Researcher: The target is an HTH HARE-type domain-containing protein from Methylobacterium: MPEDKPFVVEGYEVPTRIVDAAMQEIGSRSGFRAGEIQAFLVESGVPTAAVDPKYGPWGPANRIADRLLQRARRAGLIEYRKGLWHRRPSAGARTAAGT

The starting design is a 78-residue minibinder: LKLNLSKKESEKVLRKIIREEIKKWSKMYDLSNPGQAKQAYNDVQYMANIKRDELLPPVLSDDDVDRLVYEEWKKFMQ

The two are predicted to dock like this:
């Protein structure tokens, strides 16, 4: 039930609608930088100010983008190469294609 | 086969991985440029998560990874 639990980063609970929209943005792009997803999150209302100094100065949008990109990577949808996120040729194959 | 490492042992291994990634990515960017430094940091962070998933038992949270990356980044940038 991971998707039923709150997604909280630096005290900010990310609304499910923003998570879903960001995952759609990740799936609609190819050859993109994480900064594009970070900008999308900021435009959606995610805070930019760092709250906890032990995680650096870049704030919740930076870390939320990372979490969502890693979620997509673990799902087999994208891969990270030379500073860019790329759509995998057989997106979604990791779990669905094995049936 | 992942080793059955404790959290403390996994942190030590991940710190070494992070230092290697910082060294690699820092050669690809002009770190005196703040935008490029942020890109290098992002590359290191993403590779640290990937390497944790590939090499280490699931004992380090995403927060642990973020903390360790920034700690090693600070050491490198001082």
């Amino acid at each position: 039930m991971p998707e039923d639990k709150p997604f909280v980063v630096e005290g900010y609970e990310v609304p499910t609608r923003i998570v879903d929209a960001a995952m759609q943005e990740i799936g609609s792009r190819s050859g993109f930088r994480a900064g594009e997803i970070q900008a999308f999150l900021v435009e959606s209302g995610v805070p930019t100010a760092a709250v906890d100094p032990k995680y650096g100065p870049w704030g919740p949008a930076n870390r939320i983008a990372d979490r969502l990109l890693q979620r997509a990577r673990r799902a087999g949808l994208i891969e990270y190469r030379k500073g860019l996120w790329h759509r995998r040729p057989s997106a979604g194959a990791r779990t669905a294609a094995g049936t | 086969l992942k080793l059955n490492l404790s959290k403390k042992e996994s942190e030590k291994v991940l710190r070494k991985i992070i230092r290697e990634e910082i060294k690699k990515w820092s050669k690809m960017y002009d770190l005196s440029n703040p935008g490029q430094a942020k890109q290098a940091y992002n590359d290191v962070q993403y590779m640290a998560n990937i390497k944790r998933d590939e090499l280490l038992p699931p004992v380090l949270s995403d927060d642990d990874v973020d903390r360790l990356v920034y700690e090693e980044w600070k050491k490198f940038m001082q």

Where do they meet?

Modeller: Binder helix 2 runs past target W58, D66, Q70 and Y80, while helix 3 faces target Y55, R63 and R67. All structures and outcomes here are a model's predictions, plausible but untested by experiment. Each round makes one or more replacements in the template, the best design so far.

Researcher: What does R52→H do in helix 2?

Modeller: It ranks about the same, so the template stays. Binder R52 sits near the similarly positive target R74, whereas histidine makes no lasting contact. Any repulsion there seems to cost little.

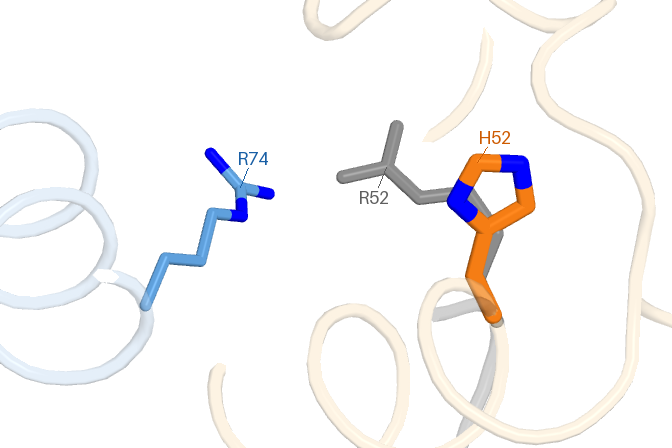
R52→H beside target R74, with the old side chain gray, the new one orange and the target residue blue. Dashes in these pictures mark polar contacts in a single prediction; only those that persist from model to model count as bonds in the text.

Researcher: And D66→G + R67→Y in helix 3?

Modeller: The pair is predicted to diminish binding sharply. Binder D66 rests against target Y55 and forms salt bridges with target R63 and R67, but glycine only grazes R63. Tyrosine at binder 67 keeps the contact with Y55. The lost acid is a likely cause, though this round cannot separate the replacements.

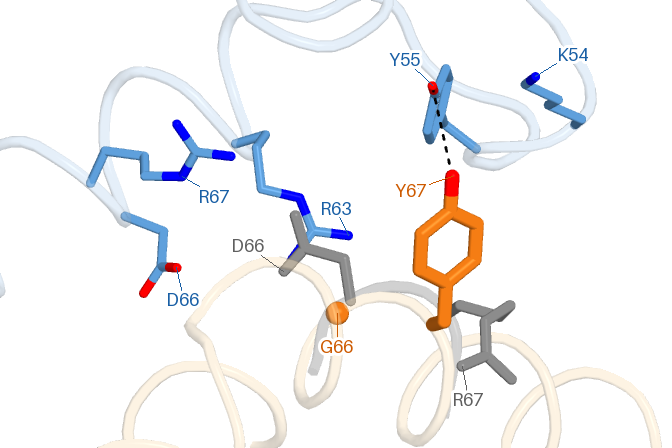
D66→G + R67→Y with target K54, Y55, R63, D66 and R67.

Researcher: How does Y41→M fare in helix 2?

Modeller: Predicted binding is essentially unchanged, and the template keeps tyrosine. Both side chains lie against target W58, suggesting that flexible, nonpolar methionine can stand in for an aromatic ring.

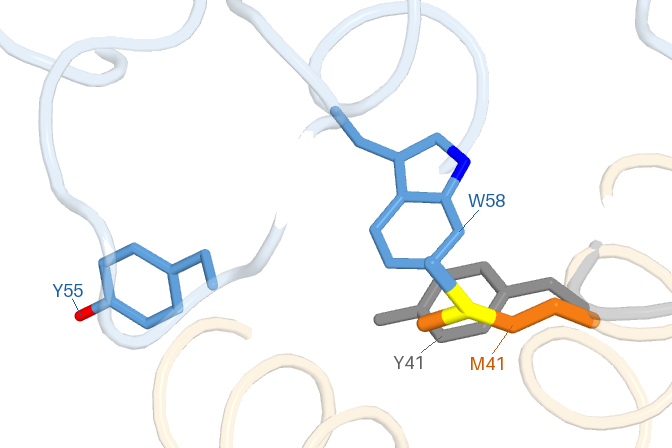
Y41→M with target Y55 and W58.

Researcher: What about N49→K, further along that helix?

Modeller: It is predicted to boost binding and enters the template. Asparagine hydrogen-bonds to target D66, while lysine forms a salt bridge with it and still touches target Q70. The charge pairing apparently outweighs both the nearby positive target R67 and the loss of binder N42's hydrogen bond to target N62.

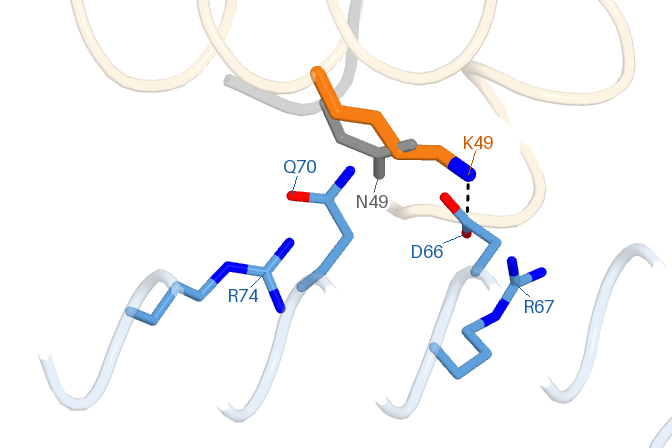
N49→K with target D66, R67, Q70 and R74.

Researcher: What happens with D63→N in helix 3?

Modeller: It ranks far worse. Binder D63 lies against target Y55 and pairs with target R63 and R67. Asparagine has nearly the same shape without the charge, which points to the charge as important. The variant cannot be placed reliably on the target, so its contacts are unknown.

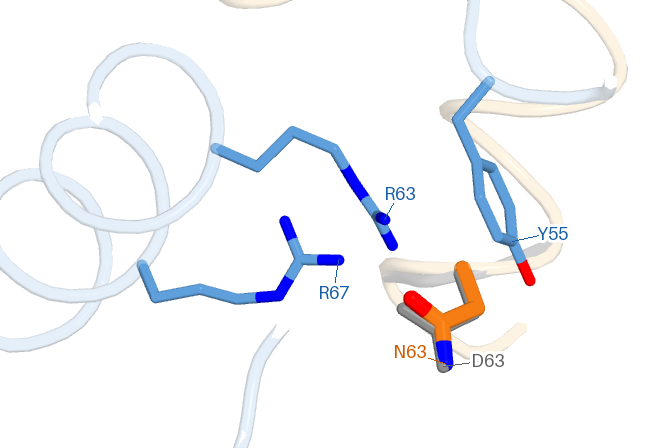
D63→N laid onto the template's pose, with target Y55, R63 and R67.

Researcher: And D63→V?

Modeller: This is also a much poorer predicted binder, again with no trustworthy placement. Branched, nonpolar valine offers the target arginines neither a charge nor side-chain hydrogen bonds, consistent with a need for the acid. D63 stays.

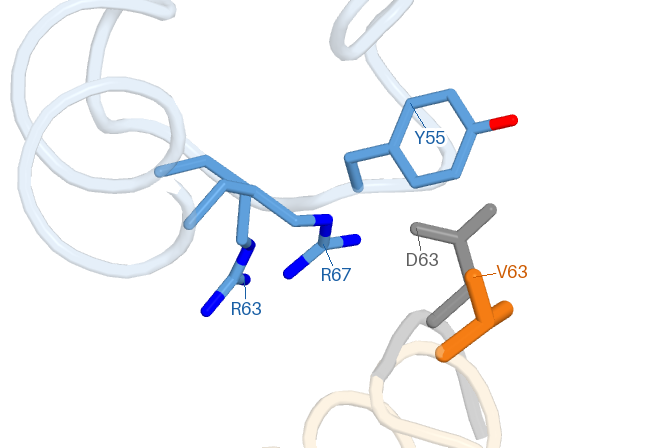
D63→V with target Y55, R63 and R67.

Researcher: What comes of Q39→E, early in helix 2?

Modeller: It ranks worse. Glutamine rests against target R33, but glutamate only brushes target R33 and G35. An acid might be expected to pair with that arginine, yet no salt bridge forms, and the looser contact may explain the drop.

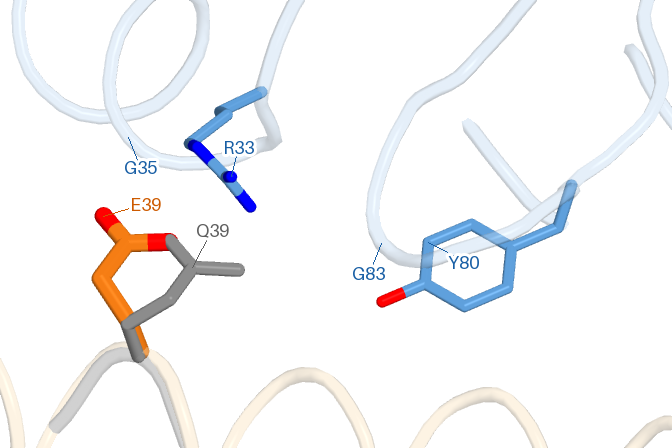
Q39→E with target R33, G35, Y80 and G83.

Researcher: How about I50→Y in the same helix?

Modeller: That is predicted to diminish binding. Isoleucine nestles against target R73 and Y80, whereas tyrosine keeps only R73, and binder W25 loses target K82. The larger ring probably fits poorly, despite gains elsewhere such as a backbone hydrogen bond between binder Y46 and target Q70.

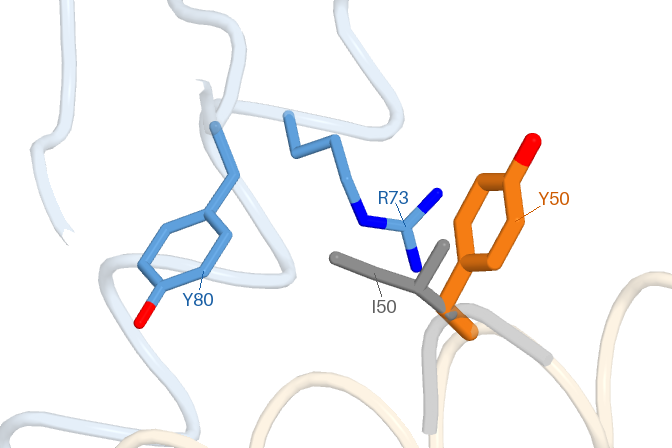
I50→Y with target R73 and Y80.

Researcher: Back at position 41, what does Y41→Q do?

Modeller: It ranks far worse. Glutamine loses the contact with target W58, and elsewhere binder D53 loses its salt bridge to target R74. Since methionine is tolerated, the likely problem is that a polar amide covers the tryptophan poorly.

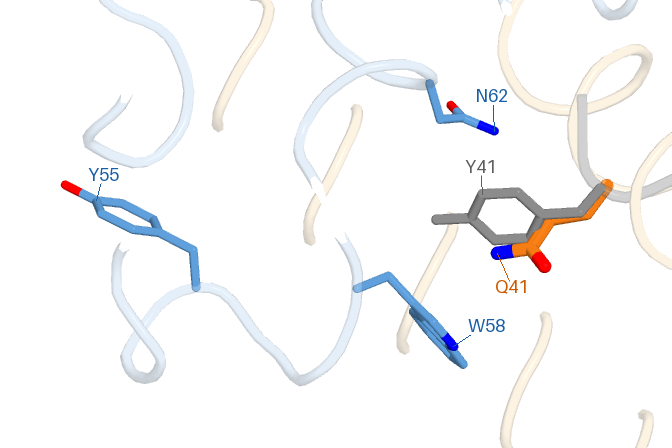
Y41→Q with target Y55, W58 and N62.

Researcher: And K49→L?

Modeller: Leucine makes a much poorer predicted binder. It still touches target Q70 but cannot form lysine's salt bridge to target D66, and binder Q45 loses contact with that aspartate too. This supports the idea that target D66 needs a polar partner, preferably a positive one.

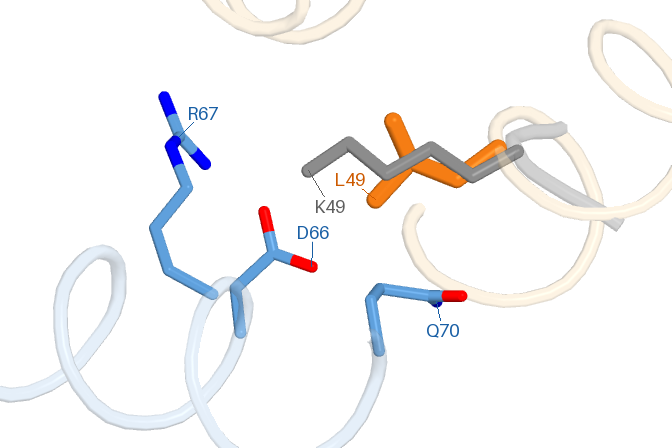
K49→L with target D66, R67 and Q70.

Researcher: What is the outcome of N42→E + Y46→N, in the middle of helix 2?

Modeller: The pair ranks better, and both join the template. Binder N42 only skims the target, while E42 hydrogen-bonds to target Q38. Binder Y46 lies against target A34, D66, Y80 and W85; the smaller N46 keeps the aromatic neighbours and hydrogen-bonds to target Q70 and Y80. These polar bonds may outweigh lost packing, including binder K38 against target W58, but neither replacement can be credited alone.

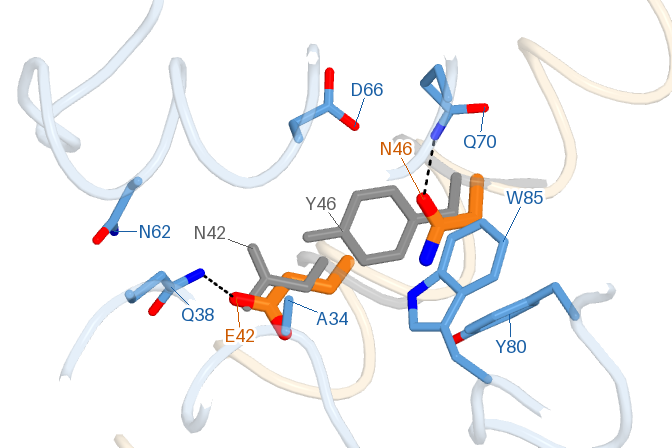
N42→E + Y46→N with target A34, Q38, N62, D66, Q70, Y80 and W85.

Researcher: What about the neighbouring D43→H?

Modeller: It is predicted to diminish binding greatly. Binder D43 hydrogen-bonds to target Y80, and a bulkier, mostly neutral histidine may be unable to reproduce that bond. This remains a guess, because the variant's position on the target is uncertain.

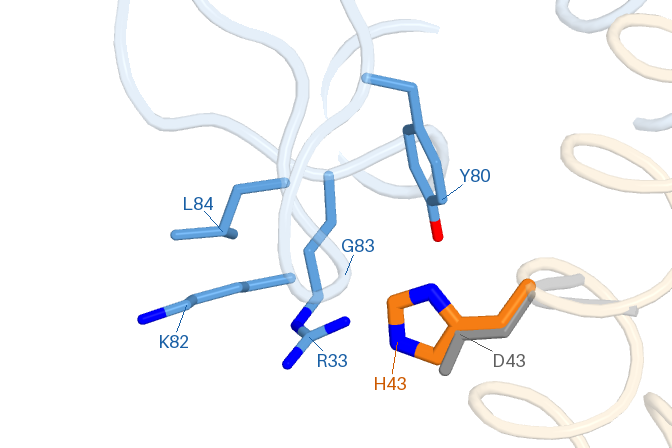
D43→H laid onto the template's pose, with target R33, Y80, K82, G83 and L84.

Researcher: How does Q45→R do, also in helix 2?

Modeller: It gives a better predicted binder, which becomes the template. Binder Q45 has no stable contact by this stage, while arginine forms a salt bridge with target D66 and a hydrogen bond with target N62. Its reach and charge seem well suited here. Binder E42 also gains a hydrogen bond to N62, and binder K38 returns to target W58.

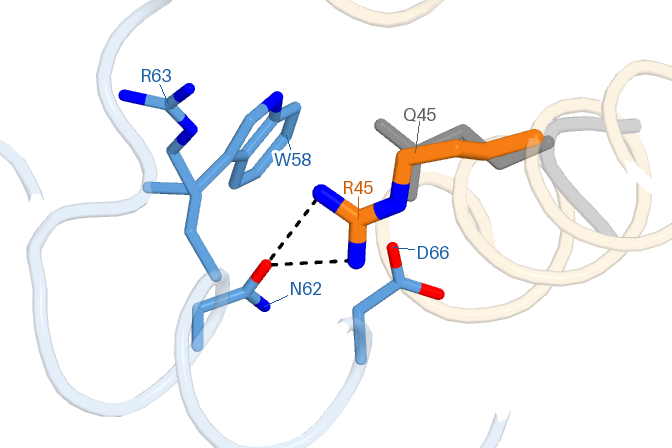
Q45→R with target W58, N62, R63 and D66.

Researcher: And K49→Y + R67→K, across helices 2 and 3?

Modeller: Together they rank worse. Binder Y49 keeps target Q70 and hydrogen-bonds to target R67, but gives up the salt bridge to target D66. Binder K67 keeps target Y55 and adds target K54. The missing salt bridge would fit the other results at 49, although neither replacement is isolated.

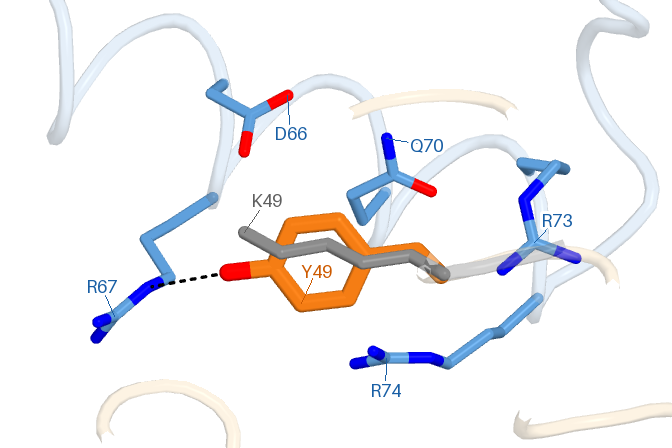
K49→Y with target D66, R67, Q70, R73 and R74.

Researcher: What does R67→A do by itself?

Modeller: The ranking hardly moves, and the template retains arginine. Even alanine touches target Y55, along with target K54, so a long, positive side chain appears unnecessary here.

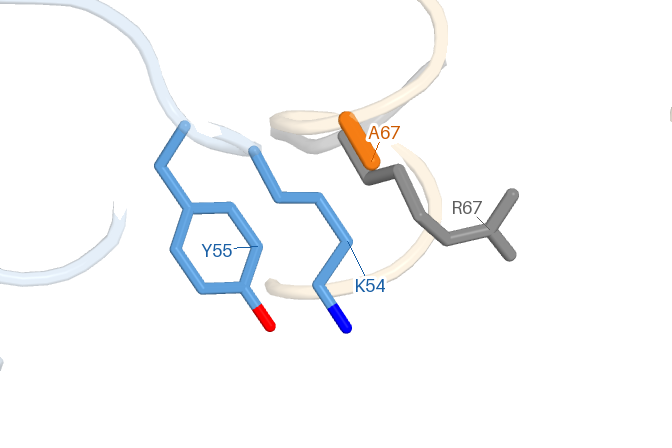
R67→A with target K54 and Y55.

Researcher: How does Y41→L compare with the template?

Modeller: It is a poorer predicted binder. Leucine fails to hold tyrosine's contact with target W58. Binder K38 also leaves W58, and binder K38 and E42 lose their hydrogen bonds to target Q38. Being nonpolar seems insufficient, perhaps because leucine lacks the reach of tyrosine or methionine.

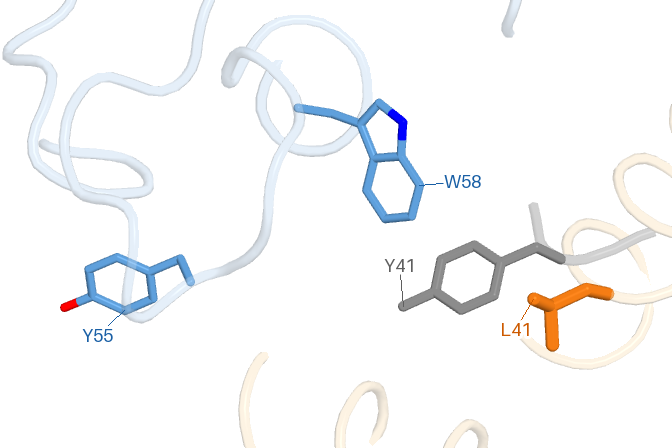
Y41→L with target Y55 and W58.

Researcher: What about Q39→D?

Modeller: It ranks level with the template, so glutamine stays. Unlike glutamate in the earlier round, aspartate remains against target R33, adding a salt bridge and a backbone hydrogen bond. Binder E42 loses its hydrogen bond to target Q38, however, which may cancel the gain.

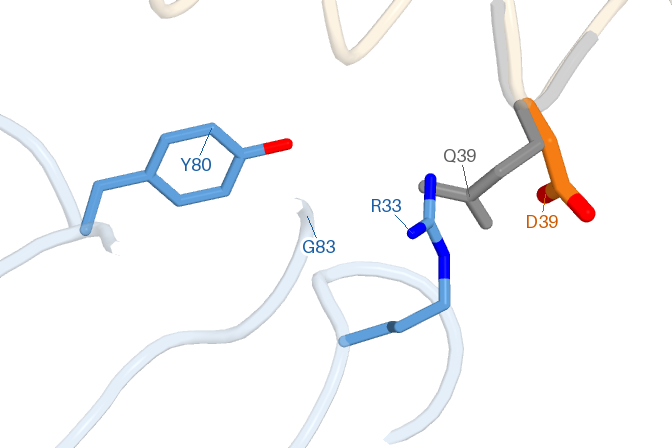
Q39→D with target R33, Y80 and G83.

Researcher: And D66→Y in helix 3?

Modeller: Tyrosine is predicted to diminish binding substantially. It lies against target Y55, R63 and D66 and hydrogen-bonds to that aspartate, but the salt bridges to target R63 and R67 disappear. Binder D62 also stops packing against target R67. As in the round with glycine, losing the negative charge is the likely cost.

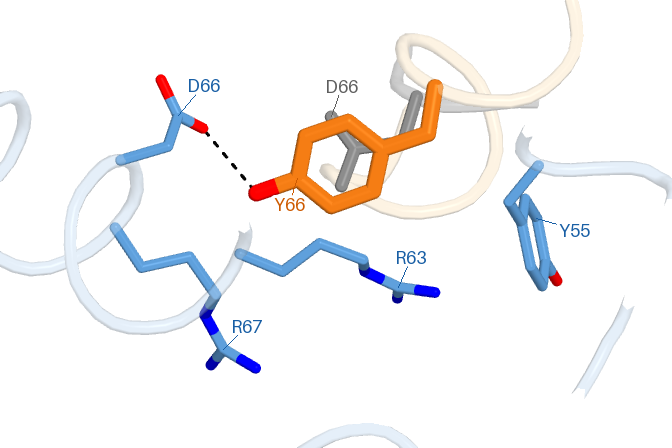
D66→Y with target Y55, R63, D66 and R67.

Researcher: Which design is best overall?

Modeller: The one carrying N42→E + Q45→R + Y46→N + N49→K, which ranks far better than the start and has a confidently predicted interface: LKLNLSKKESEKVLRKIIREEIKKWSKMYDLSNPGQAKQAYEDVRNMAKIKRDELLPPVLSDDDVDRLVYEEWKKFMQ

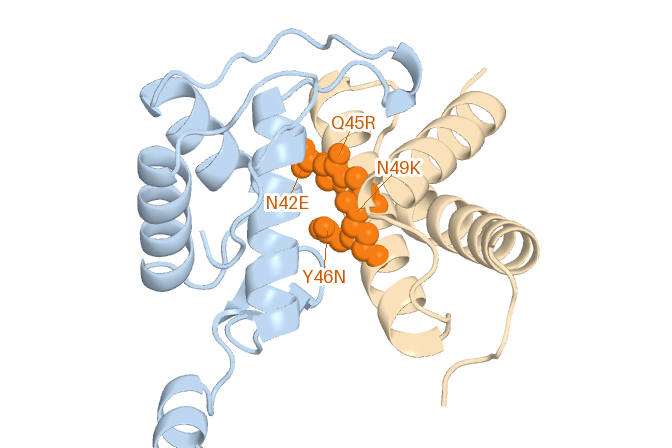
The whole final complex, with the target pale blue, the binder pale orange and the side chains that differ from the start as orange spheres.

Researcher: What does this target want from a binder?

Modeller: The predictions favor matching its charges patch by patch. On helix 3, binder D63 and D66 pair with target R63 and R67, and every variant lacking either acid ranks far worse. On helix 2, the long, positive R45 and K49 pair with target D66. Binder D53 and D62 also meet target arginines, though no round tests them.

Around those charges, the predictions favor tyrosine or methionine at binder 41 to reach target W58, and isoleucine at 50 and aspartate at 43 against target Y80. Binder E42 and N46, judged only as a pair, supply hydrogen bonds. Binder positions 52 and 67 look more forgiving, and 39 accepts glutamine or aspartate.

They argue against neutralizing binder 63 or 66, removing the positive charge at 49, putting bulky rings at 43 or 50, and using glutamine or leucine at 41 or glutamate at 39.